# Mutational analysis of a minibinder against a terminase small subunit

The target is the terminase small subunit from Caudoviricetes.

Target sequence: MSMTRRQKREAQQQRADMQAVLGTPEGRRVIAWVLDRCGLLAPNLRADPIHEGRRAVGLDIVSAMEAIDPLILPRILAEEITRKQRDASEQPEELSDED

Starting minibinder sequence: SVMERIRKKLEKLAKRSEKIKEKAKKAGKYTTKVKEKLLDIRIEAAELIEKLRQEAGGENEEVDEEAEEYEEAMSTADVEKAIRQ

Modelled complex:
């Protein structure tokens, strides 16, 4: 049974919305935040049904992103790592003036 | 050198990624566990790549090209196409 016209339109809209999100730095940062909340951005070596459920949702999001742009995940990861490193470098001690 | 130690770690990750991908293609299964293992490798590689860029003093075209090679080698696009998702 093929998709209905409504289902096809909805899928096209979802794809277009994801493309728009992935096309901006702000959208990619939100995605990185979601993936982090899913437990994907840190190594996870322990099996736990609740955490596995969160990670599965995160993996579905990664798959959806990569269906649009197969190289988007490395870009998101690099941006997130660079941002964290830059933030750490610029906050040695906000009240210190001894440098 | 610190850069060579990072490169050695990246090579090990690339070999591990390839082994996991080949096993998944052979089995015809791209399970959640396989996806997690490959993702963990890609995340660790991303962190090492940024350390490599830092050791090179920031922006460096040669390191950027090297990073792209590692990222492509660890890409899962071929596995997803080879196995129905």
């Amino acid at each position: 049974m093929s998709m209905t016209r409504r289902q096809k339109r909805e899928a096209q809209q979802q794809r277009a919305d994801m493309q728009a999100v992935l096309g901006t730095p702000e959208g990619r940062r939100v995605i990185a935040w979601v993936l982090d909340r899913c437990g994907l951005l840190a190594p996870n070596l322990r099996a736990d049904p609740i955490h596995e459920g969160r990670r599965a949702v995160g993996l579905d999001i990664v798959s959806a992103m990569e269906a649009i742009d197969p190289l988007i995940l490395p870009r998101i990861l690099a941006e997130e790592i660079t941002r964290k490193q830059r933030d750490a470098s610029e906050q040695p001690e906000e009240l210190s003036d001894e440098d | 050198s610190v850069m060579e130690r990072i490169r050695k770690k990246l090579e090990k990750l690339a070999k591990r990624s390839e082994k996991i991908k080949e096993k998944a293609k052979k089995a015809g299964k791209y399970t959640t566990k396989v996806k997690e293992k490959l993702l963990d490798i890609r995340i660790e590689a991303a962190e090492l790549i940024e350390k490599l860029r830092q050791e090179a003093g920031g922006e460096n075209e040669e390191v950027d090209e090297e990073a792209e090679e590692y990222e492509e080698a660890m890409s899962t696009a071929d596995v997803e196409k080879a196995i129905r998702q």

All structures and outcomes reported here are computed predictions of the interface, not laboratory measurements.

## 1. Positions 36, 46 and 76

The first variant mutates binder glutamate 36 to glutamine, alanine 46 to valine and threonine 76 to alanine. On the target, Glu36 forms a salt bridge with Arg55 and touches Leu59, Ala46 meets Leu77, and Thr76 hydrogen-bonds to Glu66.

The variant ranks worse than the starting design and is dropped. Val46 adds contact with target Pro74 and Ala78, but Gln36 offers Arg55 only a neutral hydrogen bond, and Ala76 hardly reaches Glu66. The polar losses may outweigh the gain, although the mutations cannot be judged separately.

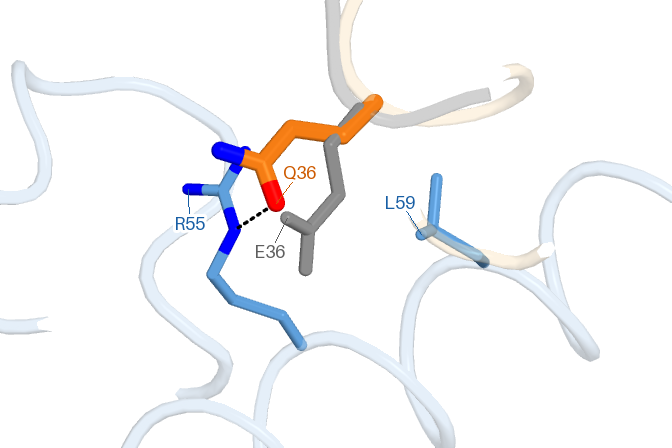
Glutamate 36 to glutamine beside target Arg55 and Leu59, with the old side chain gray, the new one orange and target residues blue. Throughout, dashed lines are the polar contacts of just the one model drawn; a bond that most other predictions lack is treated as absent in the text.

## 2. Positions 39, 46 and 54

Binder leucine 39 is mutated to arginine, alanine 46 to glutamine and glutamine 54 to asparagine. The original residues respectively contact target Leu40 and Leu59, touch Leu77 and graze Gln85.

The calculation strongly disfavors this combination, so the starting design stays. No reliable binding arrangement emerges. Placing charged and polar groups against leucines is a plausible cause, but no single mutation can be blamed.

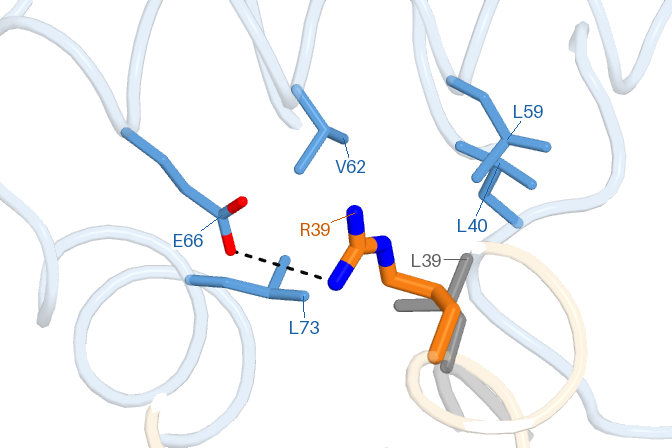
Leucine 39 to arginine, with target Leu40, Leu59, Val62, Glu66 and Leu73.

## 3. Position 40

Aspartate 40, in the binder's second helix, is mutated to arginine. The aspartate forms a salt bridge with target Arg55.

This variant comes out ahead in the prediction and becomes the best design so far. Arg40 hydrogen-bonds to the backbone of target loop residues Leu40, Ala42 and Pro43 and lies against Leu45. Its long side chain and guanidinium group suit exposed backbone carbonyls, which probably more than repays the lost salt bridge.

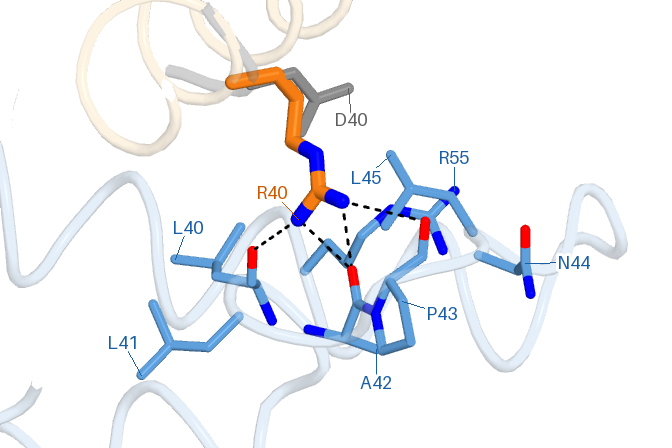
Aspartate 40 to arginine, with target residues Leu40 through Leu45 and Arg55.

## 4. Position 39

Binder leucine 39, now resting among target Leu40, Leu59 and Leu73, is mutated to tryptophan.

The result is far inferior by the score and is discarded. Trp39 keeps those neighbors, reaches Val62 and hydrogen-bonds to the Leu40 backbone. However, binder Glu36 loses target Leu45, and binder Ile43 loses target Leu41. The bulky indole may be displacing the surrounding interface.

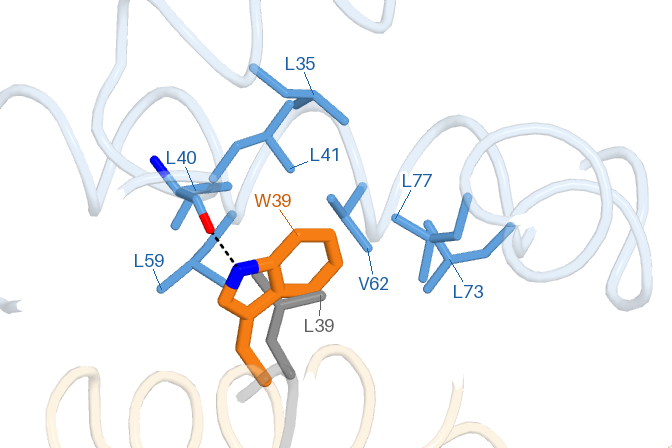
Leucine 39 to tryptophan, with target Leu40, Leu41, Leu59, Val62 and Leu73.

## 5. Position 32

Threonine 32, in the binder's second helix, touches target Ala56 and is mutated to glutamine.

The variant ranks better, and Gln32 is carried forward with Arg40. Glutamine retains Ala56, extends to target Leu59 and hydrogen-bonds to the backbone of Glu52. Its added reach seems to help, even though binder Leu39 and Arg42 give up some hydrophobic contact.

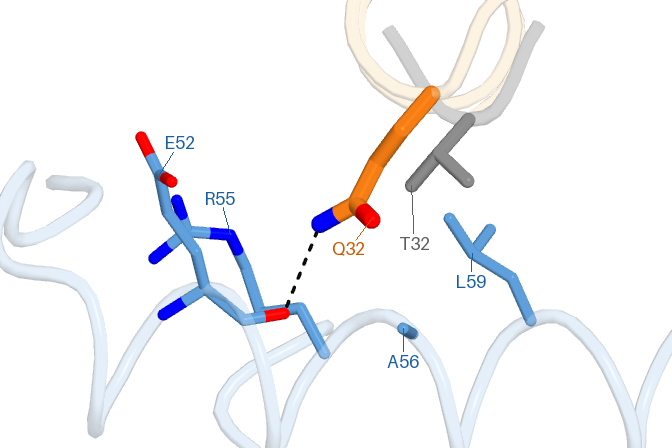
Threonine 32 to glutamine, with target Glu52, Arg55, Ala56 and Leu59.

## 6. Position 32

Binder glutamine 32 is next mutated to leucine, replacing the side chain that touches target Ala56 and Leu59 and bonds to the Glu52 backbone.

Leucine comes out behind, so glutamine remains. Leu32 preserves the nonpolar contacts, and binder Leu39 and Arg42 recover theirs, but the hydrogen bond disappears. That loss may contribute, as may the way leucine's shape fits this site.

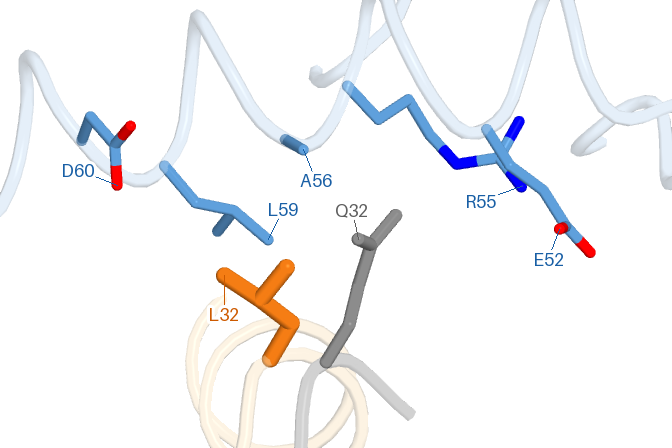
Glutamine 32 to leucine, with target Glu52, Arg55, Ala56, Leu59 and Asp60.

## 7. Position 42

Arginine 42, in the binder's second helix, forms a salt bridge with target Glu66. It is mutated to tryptophan.

This variant ranks far worse than the best design so far and is not kept. Trp42 lies against target Leu73 and Pro74, and binder Thr76 regains its hydrogen bond to Glu66. Neither appears to compensate for removing the positive charge beside that glutamate.

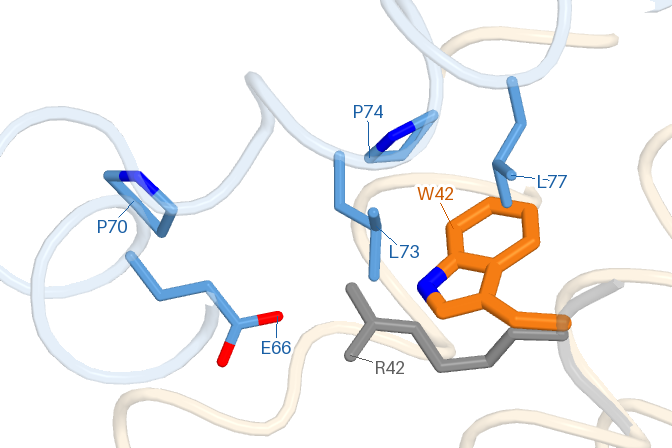
Arginine 42 to tryptophan, with target Glu66, Pro70, Leu73, Pro74 and Leu77.

## 8. Position 39

Binder leucine 39, which at this stage contacts only target Leu40, is mutated to phenylalanine.

The prediction is essentially unchanged, and leucine stays. Phe39 spans target Leu40, Leu41, Val62 and Leu73, yet the broader contact brings no clear advantage. The site apparently accommodates a phenyl ring more readily than the larger indole.

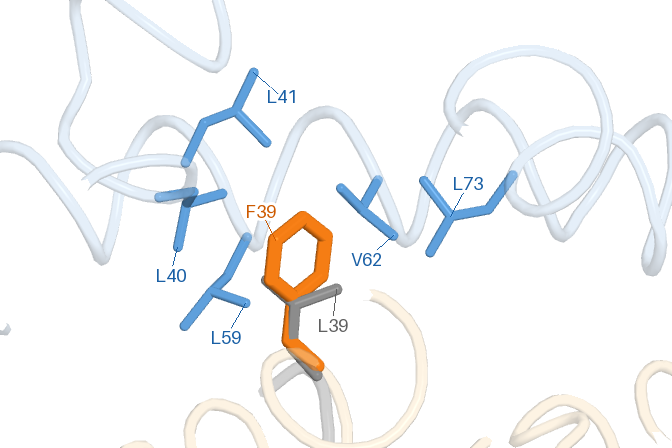
Leucine 39 to phenylalanine, with target Leu40, Leu41, Leu59, Val62 and Leu73.

## 9. Positions 39, 43 and 72

Binder leucine 39 to phenylalanine is now combined with isoleucine 43 to leucine and glutamate 72 to leucine. On the target, Leu39 touches Leu40, Ile43 meets Leu41 and Leu77, and Glu72, in the binder's third helix, only brushes Leu71.

The combination is favored by the calculation, and all three mutations enter the best design so far. Phe39 again spans the hydrophobic patch, Leu43 keeps isoleucine's partners, and Leu72 settles against target Leu71, as does binder Glu68. Since phenylalanine alone was neutral, the gain probably involves one or both new leucines, perhaps together with the ring.

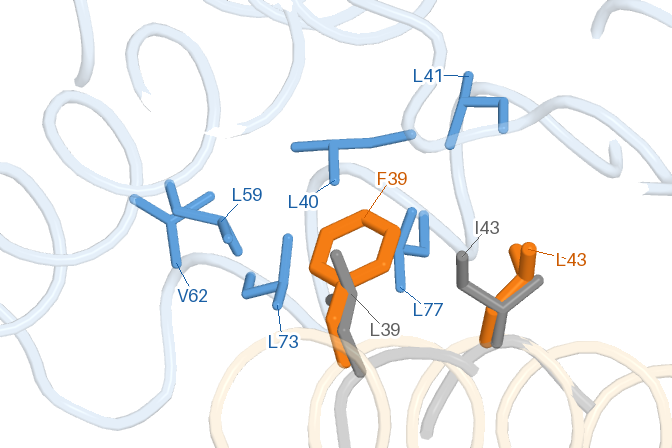
Leucine 39 to phenylalanine and isoleucine 43 to leucine, with target Leu40, Leu41, Leu59, Val62, Leu73 and Leu77.

## 10. Position 32

Binder glutamine 32, still bonded to the target Glu52 backbone and touching Ala56 and Leu59, is mutated to isoleucine.

The two designs rank about equally, and glutamine is retained. Ile32 keeps the nonpolar contacts, while binder Glu36 and Phe39 gain contact with target Leu59. The backbone hydrogen bond thus seems dispensable here. The contacts do not clearly explain why isoleucine is tolerated when leucine was not, though the surrounding sequence has since changed.

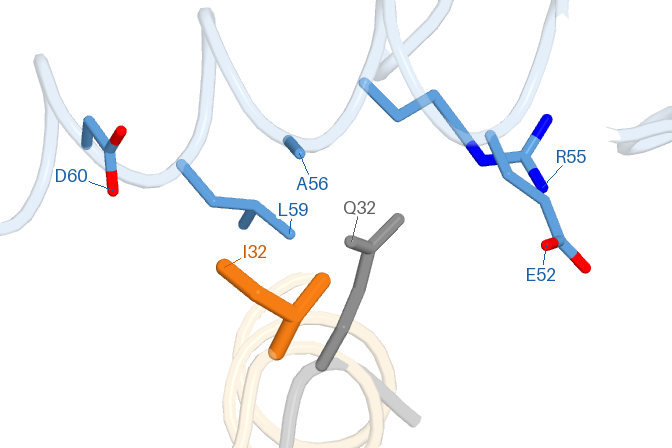
Glutamine 32 to isoleucine, with target Glu52, Arg55, Ala56, Leu59 and Asp60.

## 11. Position 42

Binder arginine 42 is mutated to valine. The arginine pairs with target Glu66 and now also touches Leu73.

Valine is inferior by the score, so arginine stays. Val42 contacts target Leu73 and Pro74 but cannot form the salt bridge. With both small and large hydrophobic replacements faring worse, charge pairing is the likeliest common factor.

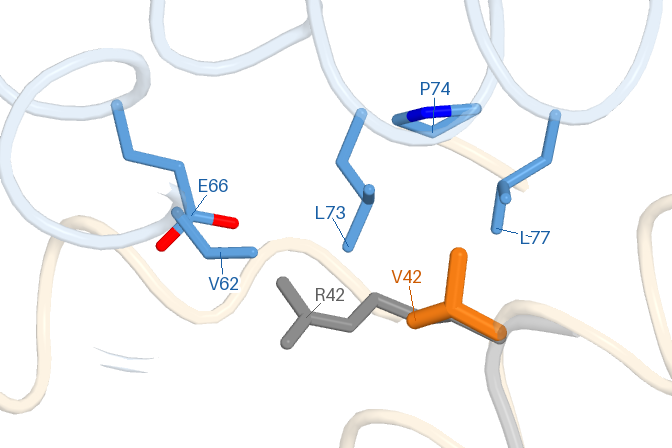
Arginine 42 to valine, with target Val62, Glu66, Leu73, Pro74 and Leu77.

## 12. Position 71

Glutamate 71, in the binder's third helix, rests against target Pro74 and is mutated to aspartate.

The ranking scarcely moves, and the mutation is not adopted. Asp71 keeps both the charge and the proline contact, suggesting that the extra methylene matters little.

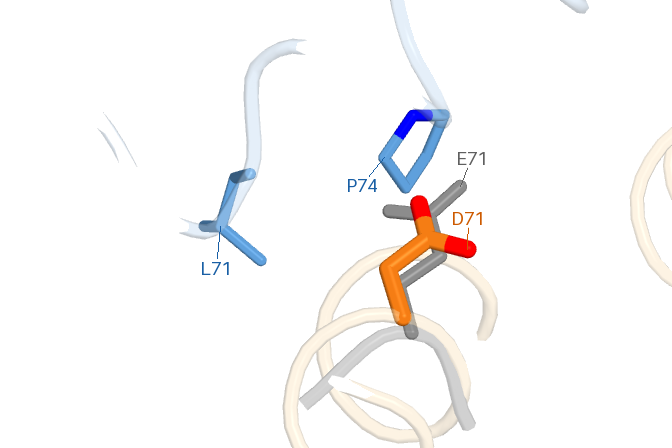
Glutamate 71 to aspartate, with target Leu71 and Pro74.

## 13. Positions 39, 43 and 50

This variant mutates binder phenylalanine 39 to leucine, leucine 43 to histidine and glutamate 50 to isoleucine. On the target, Phe39 covers Leu40, Leu41, Val62 and Leu73, Leu43 meets Leu41 and Leu77, and Glu50 touches Ile81.

It comes out behind in the prediction and is set aside. Leu39 retains only target Leu40 and Leu73, Ile50 adds Ala78, and His43 hydrogen-bonds to the Leu41 backbone while touching Pro43, Leu77 and Ile81. Meanwhile, binder Arg40 loses its bonds to target Ala42 and Pro43. Disturbing that loop contact may explain the decline, but the responsible mutation is not isolated.

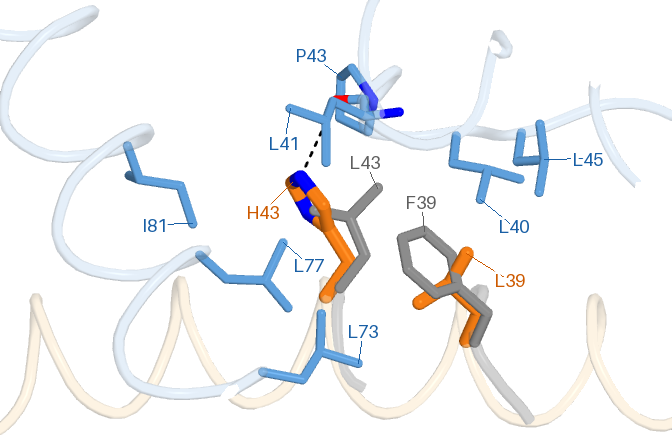
Phenylalanine 39 to leucine and leucine 43 to histidine, with target Leu40, Leu41, Pro43, Leu45, Leu73, Leu77 and Ile81.

## 14. Position 47

Glutamate 47, in the binder's second helix, lies against target Ile81 and is mutated to aspartate.

The calculation shows no real preference, leaving glutamate in place. The shorter Asp47 only skims Ile81, so this contact probably contributes little.

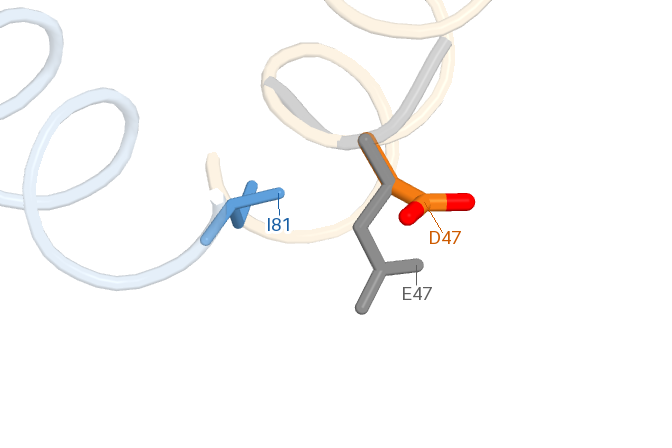
Glutamate 47 to aspartate, with target Ile81.

## 15. Position 80

Glutamate 80, in the binder's fourth helix, is mutated to alanine. It hydrogen-bonds to target Ser63 but sits near the similarly charged Glu66.

The variant is level with the best design so far, which stands. Ala80 makes no persistent target contact. The lost bond and relieved repulsion may cancel, or both may be minor.

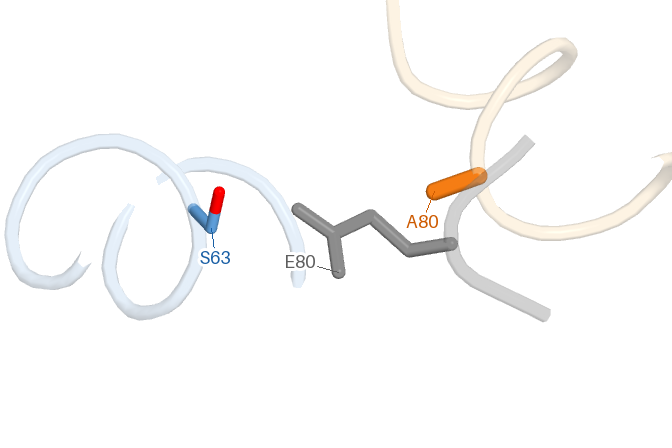
Glutamate 80 to alanine, with target Ser63.

## 16. Position 80

The same binder residue, bonded to target Ser63 and close to Glu66, undergoes another mutation, glutamate 80 to proline.

Again the score is about the same, and glutamate is kept. Pro80 has no lasting target contact, while binder Ala77 meets target Pro70. Tolerance of a residue that usually disrupts helices suggests that the interface depends little on this position.

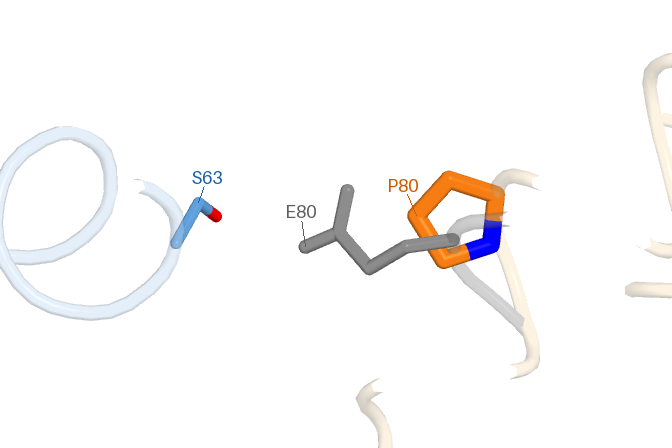
Glutamate 80 to proline, with target Ser63.

## The resulting design and the target's preferences

The best design overall is variant 9, carrying Gln32, Phe39, Arg40, Leu43 and Leu72. It ranks far better than the starting design, and its interface is predicted with confidence.

Final sequence: SVMERIRKKLEKLAKRSEKIKEKAKKAGKYTQKVKEKLFRIRLEAAELIEKLRQEAGGENEEVDEEAEEYELAMSTADVEKAIRQ

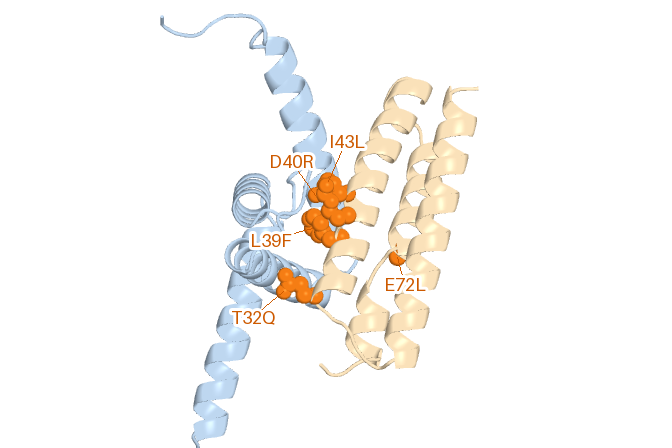
The final complex, with the target pale blue, the binder pale orange and side chains that differ from the start as orange spheres.

The predictions favor an interface carried mainly by the binder's second helix. Phenylalanine or leucine at position 39 and leucine or isoleucine at 43 suit the hydrophobic patch of target Leu40, Leu41, Val62, Leu73 and Leu77. Beside them, arginine is favored at binder position 40 for the target's loop backbone and at 42 for target Glu66. Position 32 suits glutamine, or isoleucine in the final background, against target Ala56 and Leu59. Binder Leu72 against target Leu71 and Glu36 against target Arg55 also appear useful, though both were tested only in combination. Binder positions 47, 71 and 80 tolerate the replacements tried.

The calculations disfavor tryptophan at binder position 39, leucine at 32 and hydrophobic replacements for Arg42. Less certainly, they also disfavor placing charged or polar side chains in the hydrophobic patch and disturbing Arg40's bonds to the loop.